A phenylalanine, set in a loop between two nearby histidines, marked the binding site on the target, a serine aminopeptidase S33 domain-containing protein from Legionellales. Every structure and outcome described here was computed, and none was measured.

Target sequence: MQIIEQLAIPGEHPLSLQGIIGKLEAVLTVPDQNNTEFFAFLGHPHSLQGGTMNNKVVTTLARVFKELGIPSLRFNFRGVGQSEGSYDAGQGESEDMLVLARELQEEQPEKKLIFAGFSFGSYVAYRAAAQAHAHLLITIAPPIHHYNYHEFNPAPFPWVVVQGDDDEVVPPALVFDFAAQLHPEVPVIRFASTSHFFHGKLIELKTKLIEYITSQVVL

Starting minibinder, 67 residues: MSLEGIAYENFLEFIKGKEIKNQDDAFEYAKQWFEKYGEMYKKDPRYKDIDVDDLQLFVFLKYWWER

The two are predicted to dock like this:
């Protein structure tokens, strides 16, 4: 079952997709009004801890794109759930995302790709976006203190960072400094009184992302 | 100190003197810590507004990503 065959059918579609080293468990979300030229790939948090495509921040991203009329794919990274292979620290995970993105563009060359992710999944999305012709990169709580978000030049553009002010996993000051030092500068959507996991903030996260995308990004 | 920070200090005490050589070791000790203390946090009224199941991931990520 391939992504293209399901794009005409609204709803959530469980898929088994071919990654580089094996099958990947995935969910395609197709909005009721799929009248956009865009497609979004969504990355989930740390795989070794049971971080999955069903993580609440990741499913909130899927709802953001659904409300914008943009189909999205989330998939369990290699070695997570029913996905084959093993954790590869963002290398293999991003190569899997990239191969799926390139297959979609081979079939639909006009599609504009959006990459988004939370925590570890934002690094996977960053690496894929930098190696694809990405239209937008969204990184939520990016662990810039652990992963190299300078790995590729030029940096993905446009790029927006989302960061909680009370994040004790990813230090907010380091994120703000990182974003301010990029050329062009990367805007940061800040969340007051918000931890790494966005406890109690998921509705606000959805609302602010929809507002940002519709007002600041050419869709 | 945040409620997650208080839990993290308890995790650090739990792993005191243990050998952690790699990511899998850190993950396993976070799992063992949560098996021991998770129900305590679920019953603590201070933690009523936190998804306590996220504490296992929090202590693992904070510990390992600072190494």
């Amino acid at each position: 079952m391939q992504i293209i065959e399901q794009l005409a059918i609204p709803g959530e579609h469980p898929l088994s997709l071919q990654g580089i080293i094996g099958k990947l468990e995935a969910v395609l979300t197709v909005p009721d009004q799929n009248n956009t030229e865009f497609f979004a790939f969504l990355g989930h948090p740390h795989s070794l801890q049971g971080g999955t495509m069903n993580n609440k921040v990741v499913t909130t991203l899927a709802r953001v794109f659904k409300e914008l009329g943009i189909p999205s794919l989330r998939f369990n990274f290699r070695g997570v759930g029913q996905s084959e292979g093993s954790y590869d620290a963002g290398q293999g995970e991003s190569e899997d995302m990239l191969v799926l993105a390139r297959e979609l563009q081979e079939e639909q060359p006009e599609k504009k790709l959006i990459f988004a992710g939370f925590s570890f999944g934002s690094y996977v999305a960053y690496r894929a976006a930098a190696q694809a012709h990405a239209h937008l990169l969204i990184t939520i709580a990016p662990p810039i203190h652990h992963y190299n978000y300078h790995e590729f030049n030029p940096a993905p553009f446009p790029w927006v960072v989302v960061q909680g002010d009370d994040d004790e996993v990813v230090p907010p000051a380091l994120v703000f400094d990182f974003a301010a030092q990029l050329h062009p500068e990367v805007p940061v959507i800040r969340f007051a009184s918000t931890s790494h996991f966005f406890h109690g903030k998921l509705i606000e996260l959805k609302t602010k992302l929809i507002e940002y995308i519709t007002s600041q990004v050419v869709l | 100190m945040s409620l997650e920070g208080i839990a993290y200090e308890n995790f650090l005490e739990f792993i005191k003197g243990k050998e952690i050589k790699n990511q899998d070791d850190a993950f396993e000790y976070a799992k063992q810590w949560f098996e021991k203390y998770g129900e305590m946090y679920k019953k603590d009224p201070r933690y009523k507004d936190i998804d306590v199941d996220d504490l296992q991931l929090f202590v693992f990520l904070k510990y390992w990503w600072e190494r």

The binder's third helix lay across the target's loops, reaching that phenylalanine, F197, as well as H46, V169 and the stretch from P143 to Y147. Swaps were made only in the binder, each on the best design so far.

## L57→Q

Binder L57, in helix 3, rested on target F197. With glutamine there, predicted affinity stayed about level, and the swap was not kept. Q57 still lay against F197 and also reached target Q49, suggesting that a neutral, flexible chain could stand in for leucine.

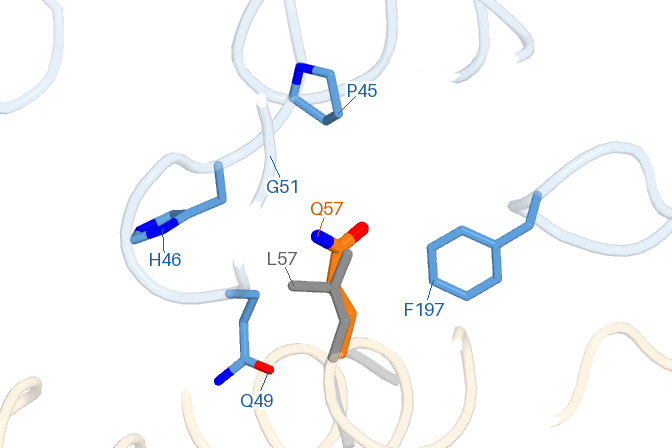
L57→Q near target P45, H46, Q49 and F197, with the old side chain gray, the new one orange and target residues blue. Each close-up shows one of several predicted models, with close polar atoms joined by dashes; the description keeps to bonds found in a majority of the models.

## D54→T

Binder D54, in helix 3, packed against target F197 and H199. The predicted effect of D54→T was much stronger binding, and it was carried forward. T54 kept both partners, while binder E4 gained a hydrogen bond to target S195. An uncharged side chain bearing a methyl group probably suited the two rings better than a carboxylate.

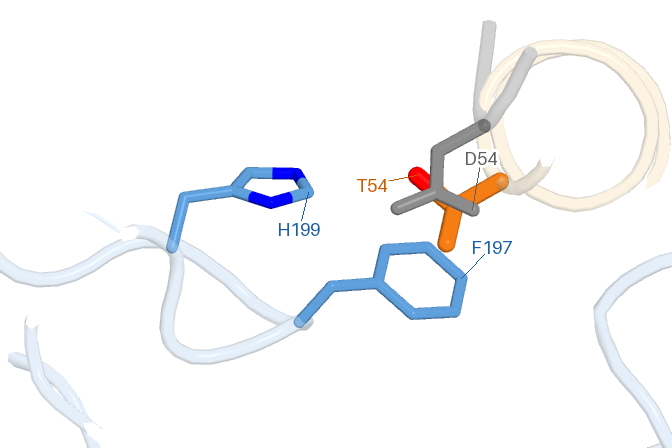
D54→T beside target F197 and H199.

## L61→Y

Binder L61, further along helix 3, touched target V169. The modelled grip of the tyrosine mutant loosened sharply, so leucine stayed. Y61 reached V169, F197 and H46, hydrogen-bonding to the H46 backbone, but binder F27 lost target H46 and binder L57 lost target P45. The larger ring may have gained its contacts at its neighbors' expense.

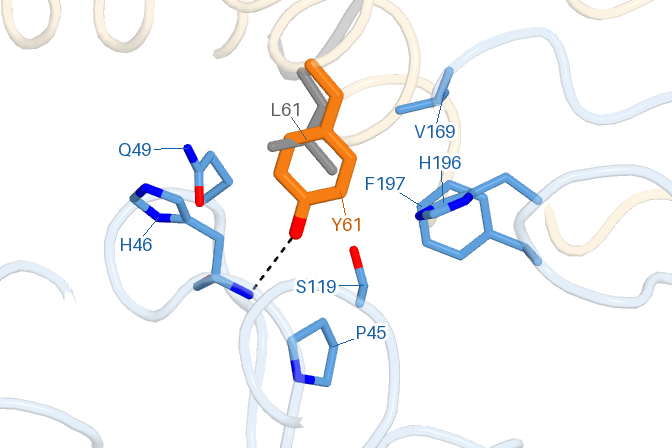
L61→Y among target H46, V169 and F197.

## Q23→M + W65→Y

Binder Q23, in helix 2, only grazed target H46 and Y87. Binder W65, ending helix 3, lay against target P143, H145, H146, Y147 and V169, with a hydrogen bond to H146. The double mutant was predicted to outbind the best design so far and replaced it. M23 settled onto Y87, while Y65 kept the tryptophan's packing partners and hydrogen-bonded to H46. Either change could explain the gain, since neither was tested alone.

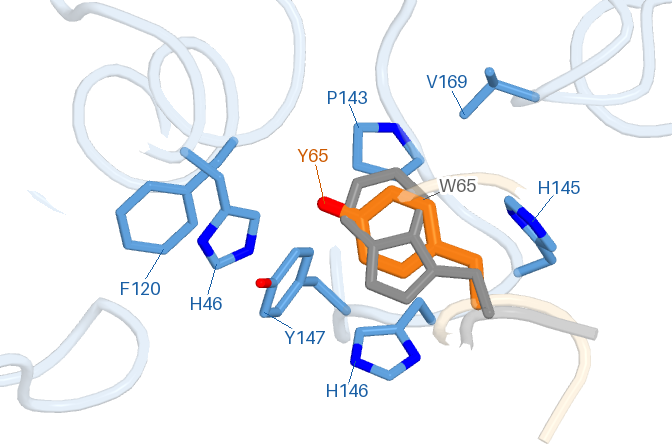
W65→Y among target H46, P143, H145, H146, Y147 and V169.

## E4→A + I50→M

Binder E4, in helix 1, hydrogen-bonded to target S195 and H199 despite lying near the like-charged E168. Binder I50, in a loop, leaned on H199. The pair of swaps was computed to be highly unfavorable and was discarded. No reliable pose emerged. Alanine could not have made the glutamate's hydrogen bonds, but methionine may have shared the blame.

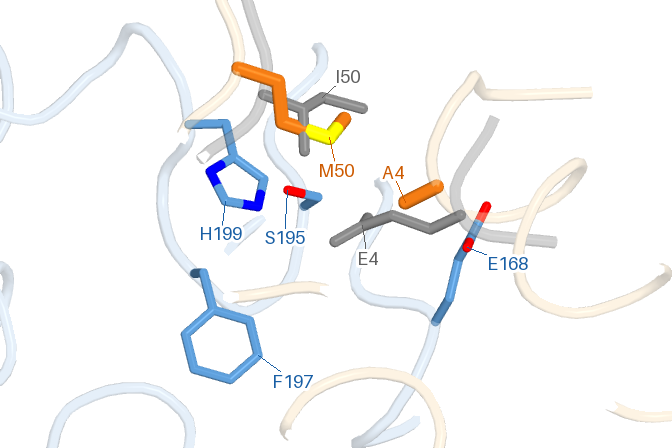
E4→A + I50→M near target E168, S195, F197 and H199.

## L57→E

By now binder L57 contacted target P45, H46, L48 and F197. For the glutamate mutant, predicted affinity fell steeply, and leucine was retained. E57 held only F197, and binder E4 and D51 lost hydrogen bonds to the target. Since the similarly shaped glutamine had been tolerated earlier, charge in these largely nonpolar surroundings was the likely problem.

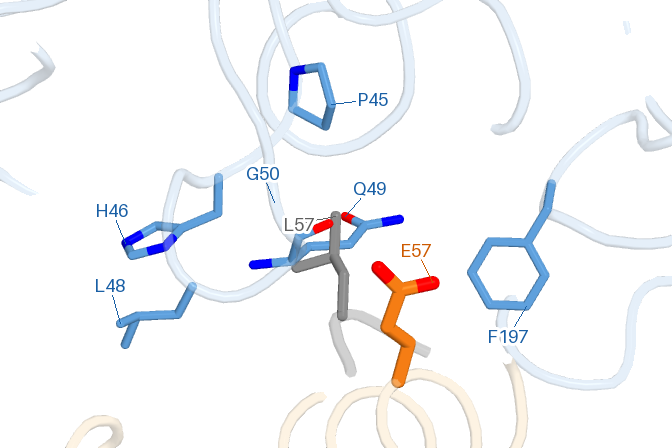
L57→E among target P45, H46, L48 and F197.

## Q56→I

Binder Q56, in helix 3, packed against target L48. The expected effect of Q56→I was weaker binding, and it was dropped. I56 found no lasting partner, and binder T54 lost its hydrogen bond to target H199. The stiff, branched side chain may have fitted poorly beside L48.

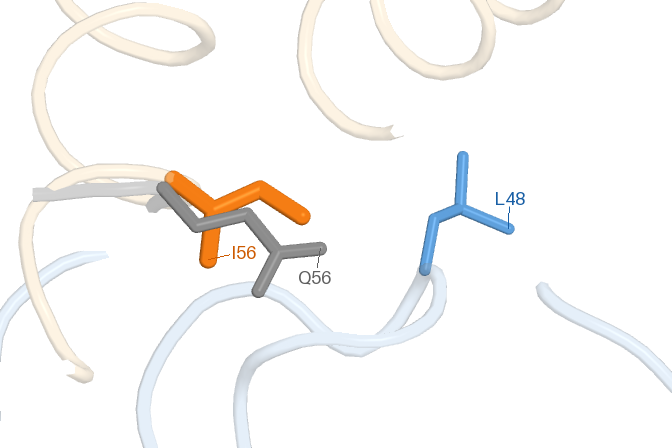
Q56→I beside target L48.

## L61→N

Binder L61 now sat against target H46 and V169. With asparagine, the predicted grip loosened greatly, and the swap was rejected. The mutant could not be placed with confidence. Together with the tyrosine result, this suggested a need for a nonpolar side chain of about leucine's size.

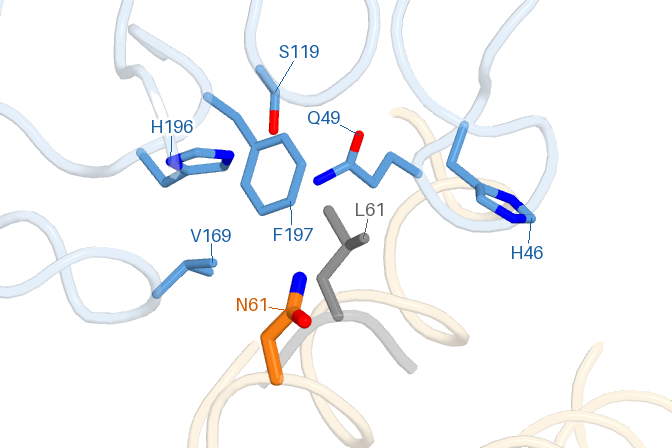
L61→N near target H46, V169 and F197.

## L57→W

Binder L57, still touching target P45, H46, L48 and F197, was changed to tryptophan. This mutant was predicted to fall far short of the best design so far and was set aside. W57 kept F197 but traded the other partners for Q49 and G50, and binder D51 lost its salt bridge to target K56. The bulky ring probably shifted the binder.

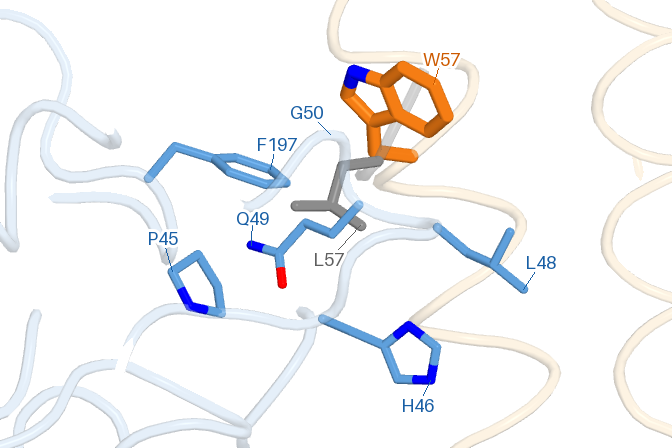
L57→W among target P45, H46, L48, Q49, G50 and F197.

## E4→S

Binder E4, hydrogen-bonded to target S195 and H199, was now changed alone. Serine was computed to be strongly unfavorable, so glutamate remained. S4 merely brushed target E168, and binder T54 lost its packing on F197 and H199. Serine was presumably too short to make those bonds, which appeared to outweigh any repulsion between the glutamates.

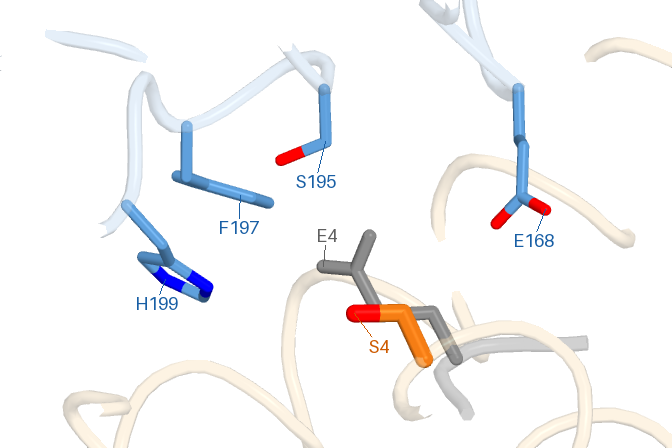
E4→S near target E168, S195, F197 and H199.

## T54→D

Binder T54 packed on target F197 and H199 and hydrogen-bonded to the latter. On the return to aspartate, predicted affinity fell, and threonine was kept. D54 preserved the hydrogen bond but neither packing contact, implying that threonine's advantage lay in its fit against the rings.

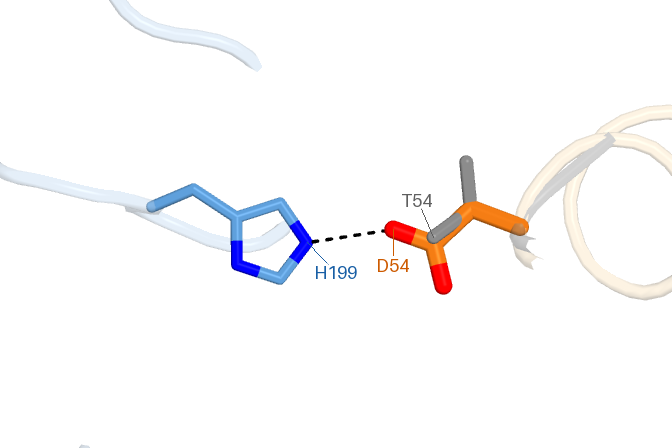
T54→D beside target H199, with the old binder laid onto the new pose.

## Q56→A

Binder Q56, resting on target L48, was cut back to alanine. The predicted effect was stronger binding, and this became the best design so far. A56 still touched L48 and binder F34 reached target Q49, although binder T54 lost its hydrogen bond to H199. Unlike isoleucine, small, helix-favoring alanine may have let the target loop nestle closer.

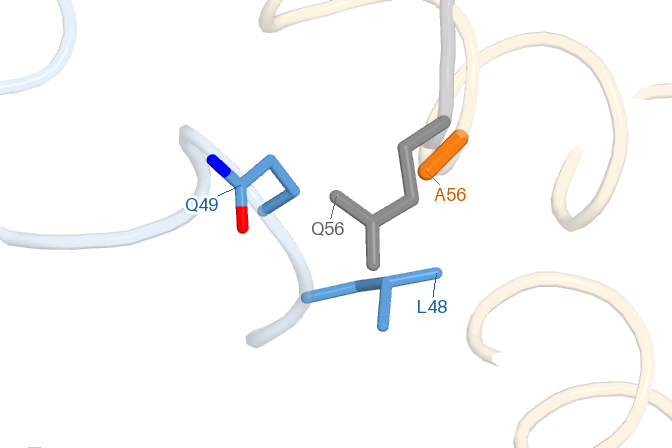
Q56→A beside target L48 and Q49.

## K62→Y

Binder K62, in helix 3, donated a hydrogen bond to the backbone of target E168. The computed grip of the tyrosine mutant slackened drastically, and lysine stayed. No trustworthy pose was obtained, but a rigid ring would plausibly be a poor substitute for a flexible, positive chain beside an acidic residue.

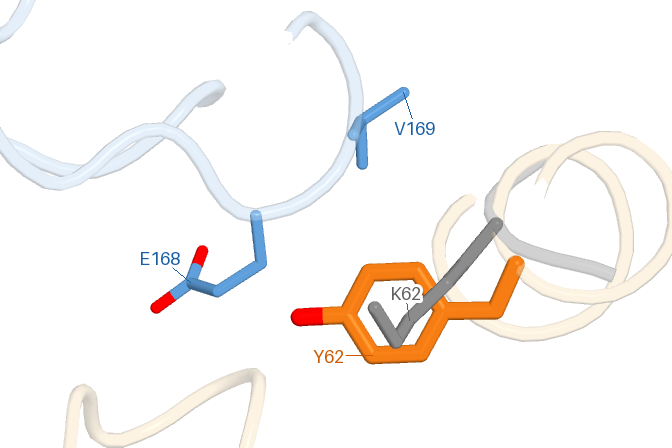
K62→Y beside target E168 and V169.

## I50→V + Y65→A

Binder I50 touched target H199, while binder Y65 covered target P143, H145, H146, Y147 and V169. The double mutant was predicted to bind far more weakly than the best design so far and was abandoned. Its placement was uncertain. Removing the broadly packed ring seemed the likelier cause, though the swaps were not separated.

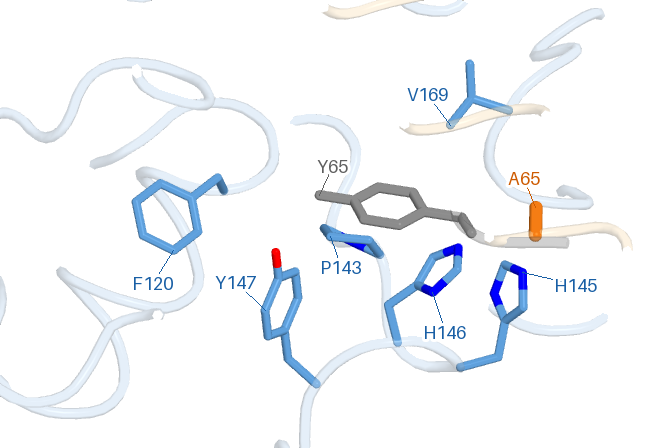
Y65→A among target P143, H145, H146, Y147 and V169.

## L61→I + K62→L

Binder L61 lay against target H46 and V169, and binder K62 bonded to the target's E168 backbone. Changing both was very unfavorable in the prediction, and neither swap was kept. Again no dependable pose resulted. Leucine could not supply lysine's hydrogen bond, and isoleucine branches closer to the backbone than leucine, so either could have been responsible.

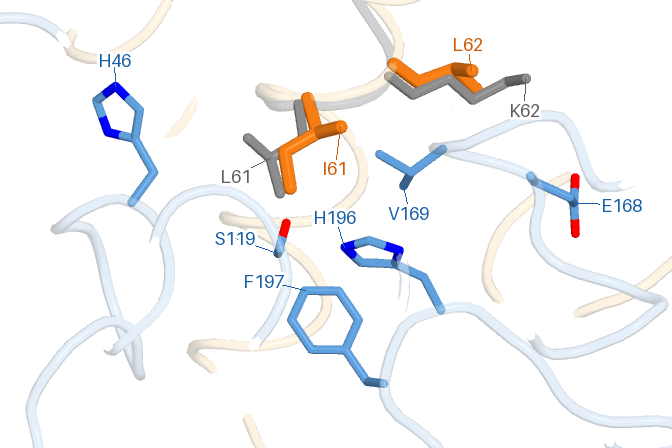
L61→I + K62→L near target H46, E168 and V169, with the mutant laid onto the earlier design's pose.

## F27→A

Binder F27, in helix 2, lay on target H46, S47 and L48. For the alanine mutant, predicted affinity rose, and the swap was adopted. A27 kept only L48, but binder M23 gained L48 and binder A30 and L57 gained target Q49, while a few other contacts lapsed. Removing the ring may have let this loop settle more comfortably against the helices.

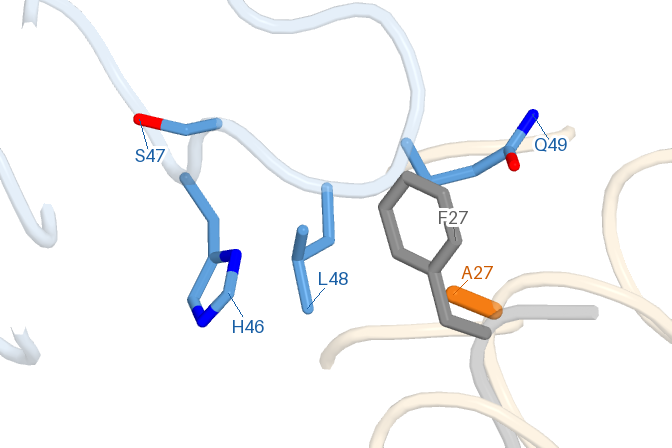
F27→A beside target H46, S47, L48 and Q49.

## The resulting design

The best design overall carried Q23→M + F27→A + D54→T + Q56→A + W65→Y. It had a confidently modelled interface and was predicted to bind far better than the start.

Final sequence: MSLEGIAYENFLEFIKGKEIKNMDDAAEYAKQWFEKYGEMYKKDPRYKDIDVDTLALFVFLKYWYER

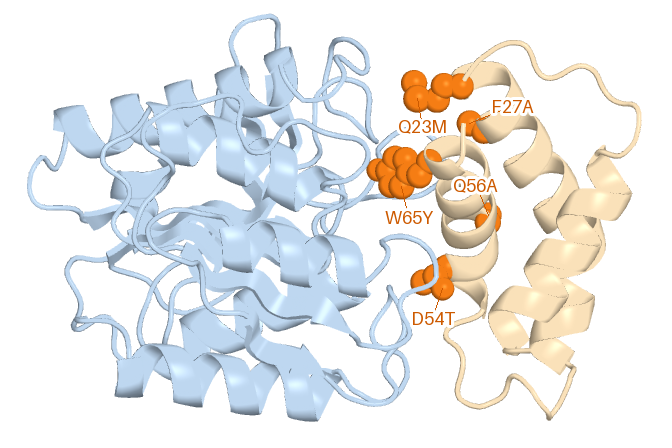
The final complex, with the target pale blue, the binder pale orange and side chains that differ from the start as orange spheres.

The predictions favored an interface carried by helix 3, with threonine at binder position 54 against target F197, leucine at 57 near P45 and F197, and leucine at 61 against H46 and V169. An aromatic ring at 65 appeared to suit the P143 to Y147 stretch, with tyrosine favored alongside methionine at 23. Binder F58 and F60 also packed on the target but were never varied. Around this core, the predictions favored glutamate at 4 for target S195 and H199, lysine at 62 for the E168 backbone, and small alanines at 27 and 56 facing L48 and Q49. They argued against acidic side chains at 54 and 57, large rings at 27, 57, 61 and 62, asparagine at 61, isoleucine at 56, and shortening the glutamate at 4.